User: Which surface of the target does the binder cover?

Advisor: The target is a HicA family toxin from a type II toxin-antitoxin system of Dyadobacter frigoris, and the modelled site spans helices, loops and its C-terminal tail. All structures and binding effects here are computed, not measured.

User: The binder is a nanobody, numbered sequentially along its chain.

Target: MMIPKNLTGQDLIKRLAQFGYVAVRQNGSHIRIRTNRNGAHSETIPNHKPLREGTVNKILKSIADHLEISKLYLEKLLFNN

Starting design: QVQLVESGGGLVQAGGSLRLSCAASGASFEIIAMTWFRQAPGKEREFVAAVLWSTGTTTYLPSVKGRFTISRDNAKNTVYLQMSSLKPEDTAVYYCGGLLLDLSNGNRIKAYWGQGTQVTVSS

A model of the two together, with the target as the first chain:
């Protein structure tokens, strides 16, 4: 399992910044992020910990699809050993 | 246009070492990440190691961790894979992959692949 335990929404957003994602607003416990790299794409990140693994997987699948790489490759880039 | 060119493959005895190189060339790009993959005959392409260009953060396939080291030379747009304690099961074509930002075309991210370099480890 590559996804760190206790991964927070803020931690995930920090890692996604490498792909041009920045927070654009926050509504309570959720943060909206957006990138213009490879076209416009937005996601909503729950800002609580730990993030549920299923939620993280769905977000990463969406981002990987936008970046046109596999979800596994994205995970390798985001989460070091 | 961007090209990735691998070099450094060859035939080596088990327990030996090889150093692979991959240079990215072209105009108007920034490297986001460089990755080594490998593919043995009859097997699917396998991730080996990656380095994030801005931070130098590395990730390894568990079976090569401690034996292989990925590194980069930012000035030369070149990634290296130092392979040590080589085993026959490391025999494969090693491919360089790059995730690059195209600065001339809307900051689009695109994956590029090299042609591969053969590594053969004999017992």
């Amino acid at each position: 399992m590559m996804i760190p335990k206790n991964l927070t929404g803020q931690d995930l957003i920090k890692r996604l910044a490498q792909f041009g994602y920045v927070a654009v607003r926050q509504n309570g416990s959720h943060i909206r992020i957006r990138t213009n790299r490879n076209g416009a794409h937005s996601e909503t990140i729950p800002n609580h910990k730990p993030l549920r693994e299923g939620t993280v997987n769905k977000i990463l699948k969406s981002i990987a699809d936008h970046l046109e790489i596999s979800k596994l490759y994205l995970e390798k880039l985001l989460f070091n050993n | 246009q961007v090209q990735l060119v691998e070099s450094g493959g060859g035939l080596v005895q088990a327990g030996g070492s090889l150093r692979l190189s991959c240079a990215a060339s072209g105009a108007s790009f920034e490297i986001i990440a460089m990755t080594w993959f490998r593919q043995a005959p009859g097997k699917e392409r396998e991730f080996v190691a990656a380095v994030l260009w801005s931070t130098g953060t590395t990730t390894y396939l568990p079976s090569v961790k401690g034996r292989f080291t990925i590194s980069r030379d930012n000035a030369k747009n070149t990634v290296y894979l130092q392979m040590s304690s080589l085993k026959p099961e490391d025999t494969a074509v090693y491919y360089c992959g790059g995730l690059l930002l195209d600065l001339s075309n809307g900051n689009r991210i695109k994956a590029y692949w090299g042609q591969g370099t053969q590594v053969t480890v004999s017992s």

What does Ile109Asp in the binder's CDR3 do?

Advisor: It is predicted to be deleterious. Neither the start nor this variant settles into a reliable pose, so contacts offer no explanation. The start remains the working design.

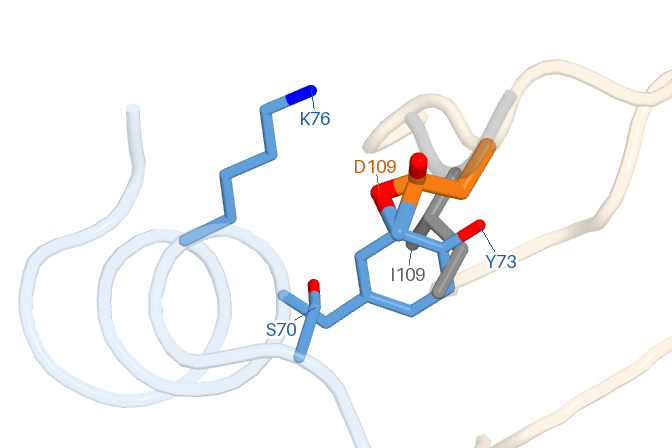
Ile109Asp overlaid near target Ser70, Tyr73 and Lys76, with the old side chain gray, the new one orange and target residues blue. The close-ups each come from a single predicted structure, whose polar contacts are dashed; the text goes by what most predictions agree on, which may be fewer bonds.

User: And Leu52Met/Ser54Ala in CDR2?

Advisor: The pair is predicted to be beneficial and enters the working design. A credible pose appears, with Met52 against target Gln18, Phe19 and Leu77, while Ala54 makes no lasting contact. Flexible methionine may suit this largely hydrophobic patch, but neither substitution is tested alone.

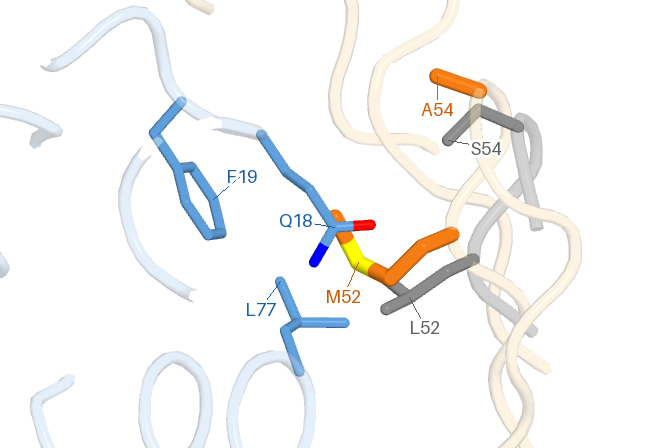
Leu52Met/Ser54Ala with target Gln18, Phe19 and Leu77.

User: What about Thr35Asn in CDR1?

Advisor: The prediction is strongly deleterious. Thr35 hydrogen-bonds to target Tyr73 and rests against it; with asparagine, the pose becomes uncertain. The longer amide probably cannot reproduce threonine's close fit, so Thr35 stays.

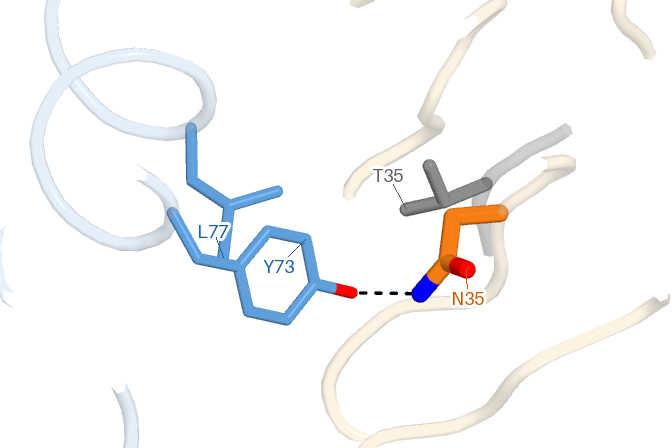
Thr35Asn beside target Tyr73 and Leu77.

User: How does Thr57Asp in CDR2 fare?

Advisor: It is predicted to be beneficial and is kept. Thr57 only grazes target Asn80, whereas aspartate sits against it. Binder Thr58 gains a backbone-to-backbone hydrogen bond with target Asn81, and binder Leu99 meets target Phe19. A short polar side chain may help seat the loop along the target's tail.

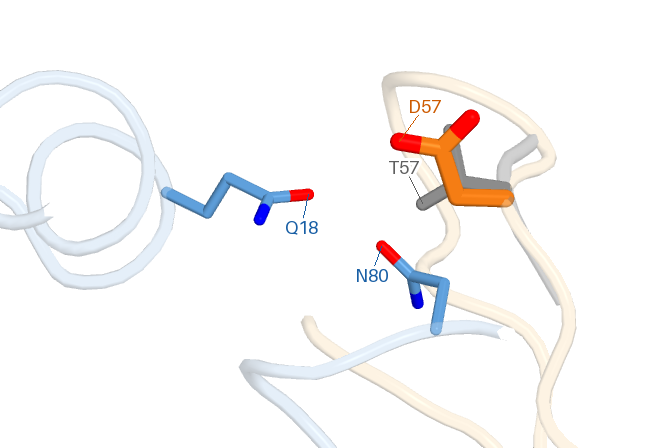
Thr57Asp with target Gln18 and Asn80.

User: What happens with Met52Glu?

Advisor: A strongly deleterious effect is predicted. Methionine's contacts with target Gln18, Phe19 and Leu77 give way to an unreliable pose, probably because burying a charge against phenylalanine and leucine is costly. Met52 stays.

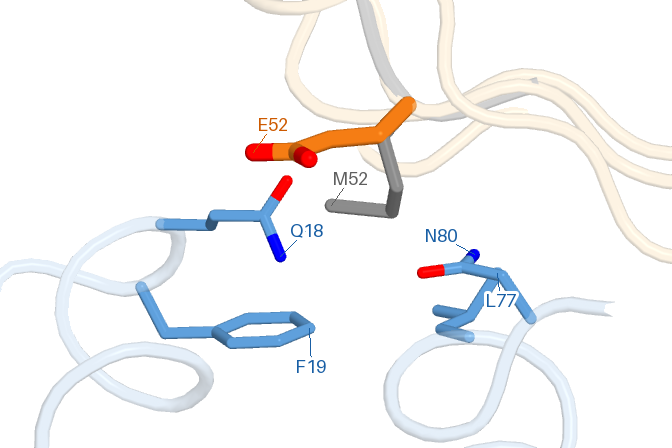
Met52Glu overlaid near target Gln18, Phe19, Leu77 and Asn80.

User: And Thr59Ser/Arg108Glu, in CDR2 and CDR3?

Advisor: Together they are predicted to be strongly deleterious and are dropped. Ser59 keeps threonine's hydrogen bond to the target's Lys76 backbone and still touches Asn80, but loses the hydrogen bond to Asn80 and the packing against Met2 and Lys76. Arg108 lies against target Asn38, hydrogen-bonds to it and forms a salt bridge with Glu68; glutamate merely brushes Asn38. Binder Asp57 also leaves Asn80. Either substitution could be responsible.

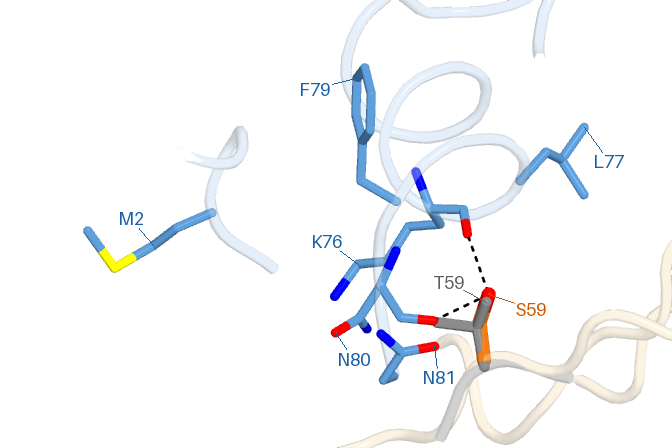
Thr59Ser among target Met2, Lys76, Leu77, Phe79, Asn80 and Asn81.

User: What of Asp57Glu/Leu99Tyr, in CDR2 and CDR3?

Advisor: This variant is predicted to be strongly deleterious and is set aside. Asp57 contacts target Asn80, and Leu99 nestles against target Phe19 and Ile69; afterwards no dependable pose remains. Both replacements are larger, so crowding at either site is plausible.

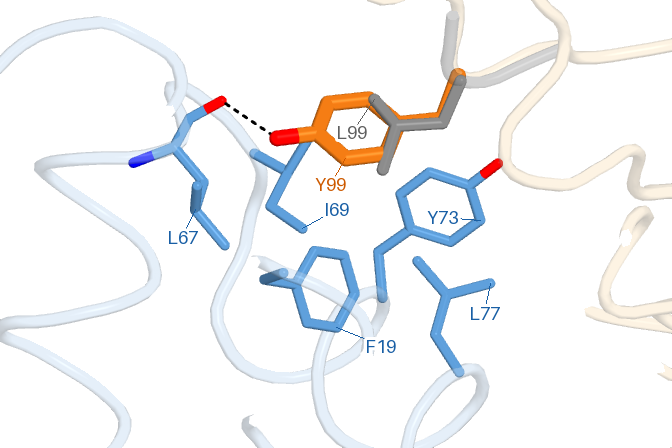
Leu99Tyr among target Phe19, Leu67, Ile69, Tyr73 and Leu77.

User: How about Met52Phe?

Advisor: It is predicted to be strongly deleterious, so methionine remains. Phenylalanine still reaches target Gln18, Phe19 and Leu77, and binder Pro62 gains contact with Asn81. However, binder Ala33 loses Leu77, Asp57 loses Asn80, and Thr58 loses its backbone bond to Asn81. The rigid ring seems to displace its neighbors, suggesting that shape matters alongside hydrophobicity.

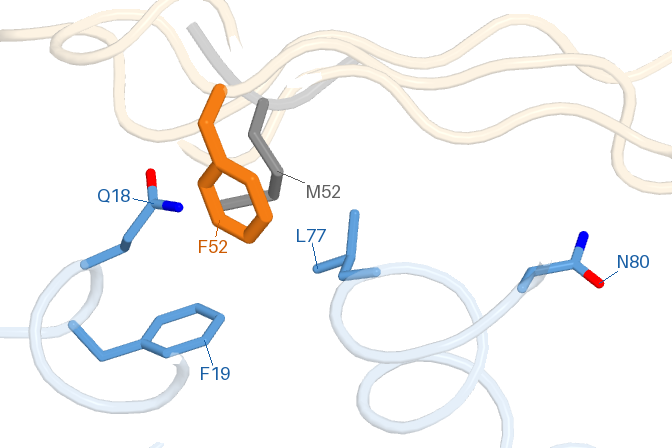
Met52Phe with target Gln18, Phe19, Leu77 and Asn80.

User: What does Arg108Asn do?

Advisor: The predicted effect is strongly deleterious, and Arg108 is retained. Arginine engages target Asn38 and Glu68, while asparagine leaves the binder without a clear pose. It presumably lacks the reach and positive charge for those contacts.

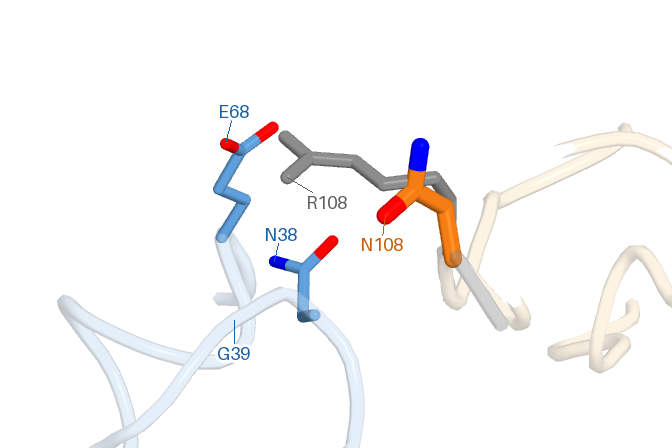
Arg108Asn overlaid near target Asn38, Gly39 and Glu68.

User: And next door, Asn107Leu?

Advisor: This is predicted to be beneficial and joins the working design. Both residues make the same backbone-to-backbone hydrogen bond with target Asn38, and binder Arg108 actually loses its packing there. The contacts do not explain the gain.

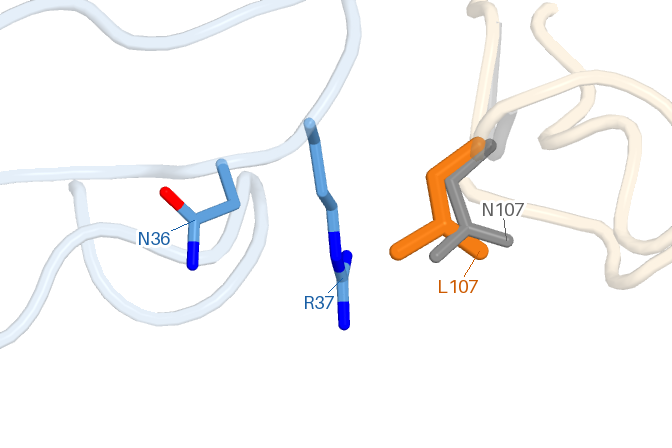
Asn107Leu beside target Asn36 and Arg37.

User: What about Leu107Tyr?

Advisor: Tyrosine is predicted to be deleterious, so leucine stays. The backbone bond to target Asn38 persists, leaving the difference unexplained by contacts.

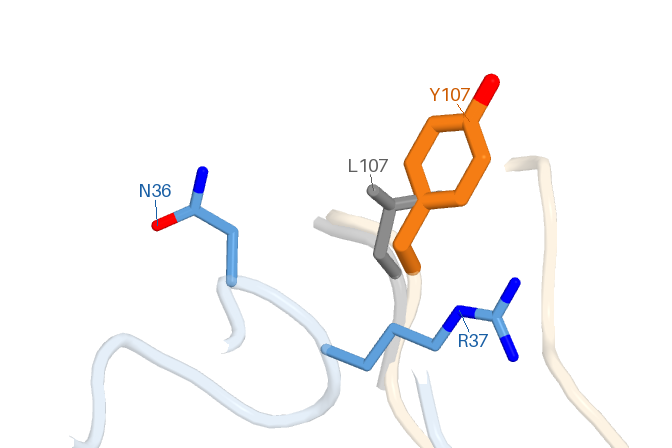
Leu107Tyr beside target Asn36 and Arg37.

User: How does Ser28Gly/Leu100Phe, in CDR1 and CDR3, turn out?

Advisor: The combination is predicted to be beneficial and is carried forward. Neither position touches the target consistently, before or after. Binder Leu99 gains contact with target Tyr73, while binder Ile109 loses Arg37. The effect may be indirect, through loop shape, and cannot be assigned to either substitution.

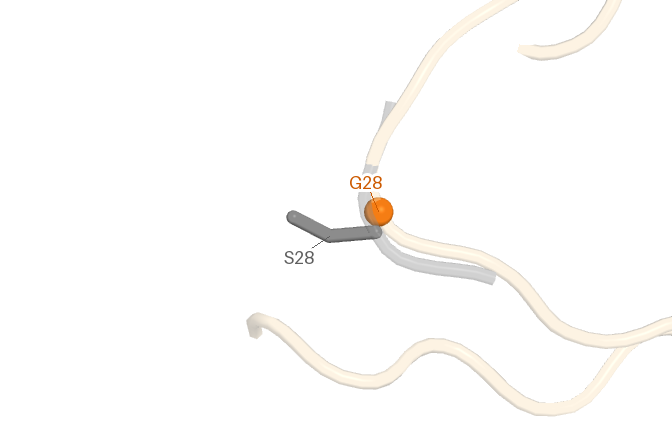
Ser28Gly, with no target residue close enough to draw.

User: And Thr35Gln/Thr55Gly, in CDR1 and CDR2?

Advisor: They are predicted to be strongly deleterious and are discarded. Thr35 bonds to target Tyr73, Thr55 skims target Gln18, and the variant has no trustworthy pose. This echoes Thr35Asn, hinting that amides fit poorly there, though glycine could also loosen CDR2.

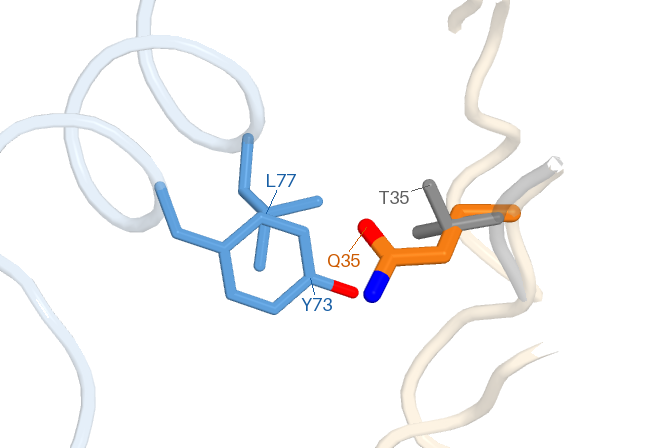
Thr35Gln overlaid near target Tyr73 and Leu77.

User: What follows from Leu99Glu?

Advisor: The substitution is predicted to be strongly deleterious, and Leu99 stays. Leucine now lies against target Ile69 and Tyr73; glutamate leaves the pose unresolved. As at binder position 52, a carboxylate probably suits the nonpolar surface badly.

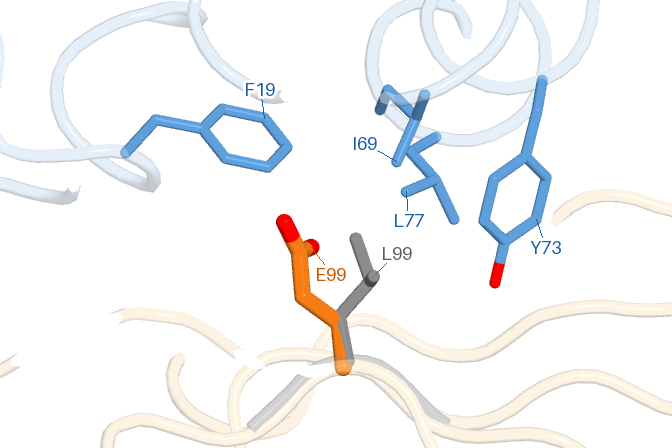
Leu99Glu overlaid near target Phe19, Ile69, Tyr73 and Leu77.

User: What about Ile32His/Asp57Asn, in CDR1 and CDR2?

Advisor: The pair is predicted to be strongly deleterious and is not kept. Binder position 32 still touches target Phe19, and position 57 still touches Asn80, so contacts give no reason. Histidine's polarity or the loss of aspartate's charge might matter.

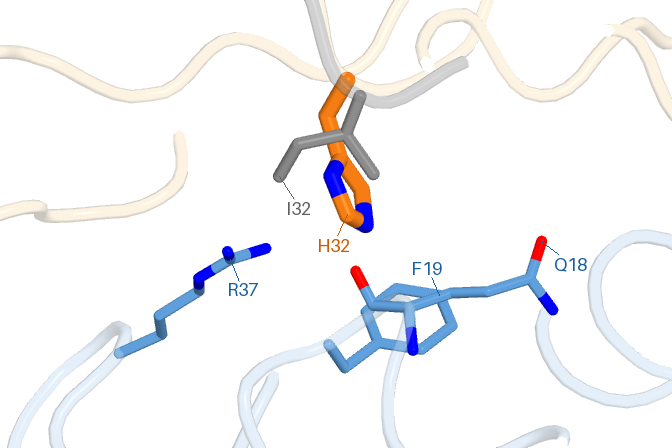
Ile32His with target Gln18, Phe19 and Arg37.

User: And Leu101Phe in CDR3?

Advisor: It is predicted to be deleterious, so Leu101 remains. Phenylalanine keeps leucine's contact with target Arg37 and adds Phe19, while binder Leu107 reaches Arg37 and Ile109 reaches Leu67. The added contacts do not account for the decline, and show that touching more need not help.

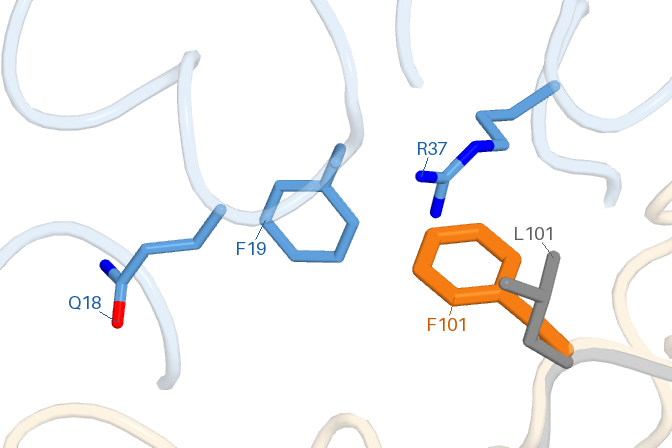
Leu101Phe with target Gln18, Phe19 and Arg37.

User: What does Thr59Asp/Arg108His do?

Advisor: A strongly deleterious outcome is predicted, and both are dropped. Thr59 hydrogen-bonds to target Asn80 and the Lys76 backbone, and Arg108 to the Asn38 backbone; the variant has no convincing pose. Aspartate cannot donate threonine's side-chain hydrogen bond, and histidine is shorter than arginine, so either might be the cause.

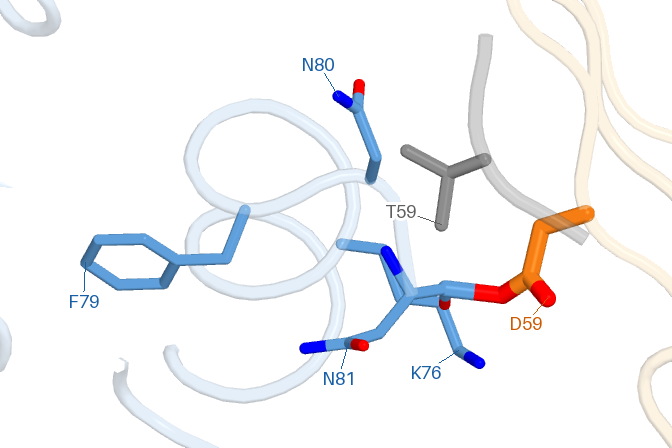
Thr59Asp beside target Lys76, Phe79, Asn80 and Asn81.

User: Which design is best overall?

Advisor: The one carrying Ser28Gly/Leu52Met/Ser54Ala/Thr57Asp/Leu100Phe/Asn107Leu. It is predicted to be far better than the start, with a confidently modelled interface.

Final design: QVQLVESGGGLVQAGGSLRLSCAASGAGFEIIAMTWFRQAPGKEREFVAAVMWATGDTTYLPSVKGRFTISRDNAKNTVYLQMSSLKPEDTAVYYCGGLFLDLSNGLRIKAYWGQGTQVTVSS

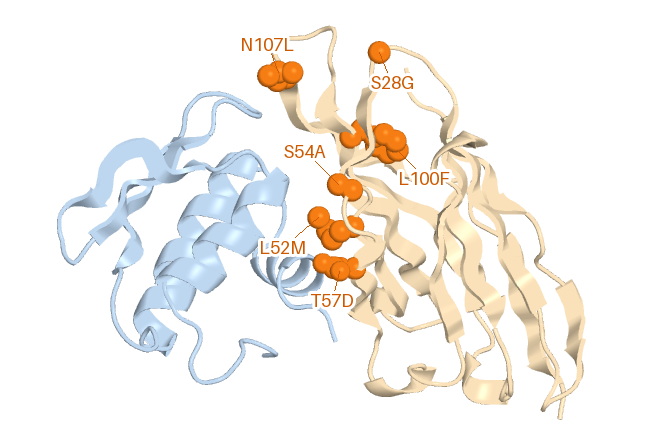
The final complex, with the target pale blue, the binder pale orange and side chains that differ from the start as orange spheres.

User: What does this target want from a binder?

Advisor: The predictions favor well-fitted nonpolar side chains over the target's helices: binder Ile32 on Phe19, Ala33 on Leu77, flexible Met52 on Gln18 and Leu77, and Leu99 on Ile69 and Tyr73. Small Thr35 hydrogen-bonds to Tyr73, while framework Phe37 and Phe47 cover Tyr73 and Lys76.

Along the target's tail, they favor short polar residues, with binder Asp57 and Thr59 at Asn80, supported by hydrogen bonds from Thr58, Tyr60 and Lys65 to Asn81. At the target's Arg37 and Asn38 loop, they favor leucines at binder positions 101 and 107 and a long, positive Arg108, with the backbones of Leu107 and Ile109 bonding to Asn38.

They disfavor glutamate at binder positions 52 and 99, asparagine at 35 and 108, and aromatic rings at 52, 101 and 107, even where a ring preserves or adds contacts.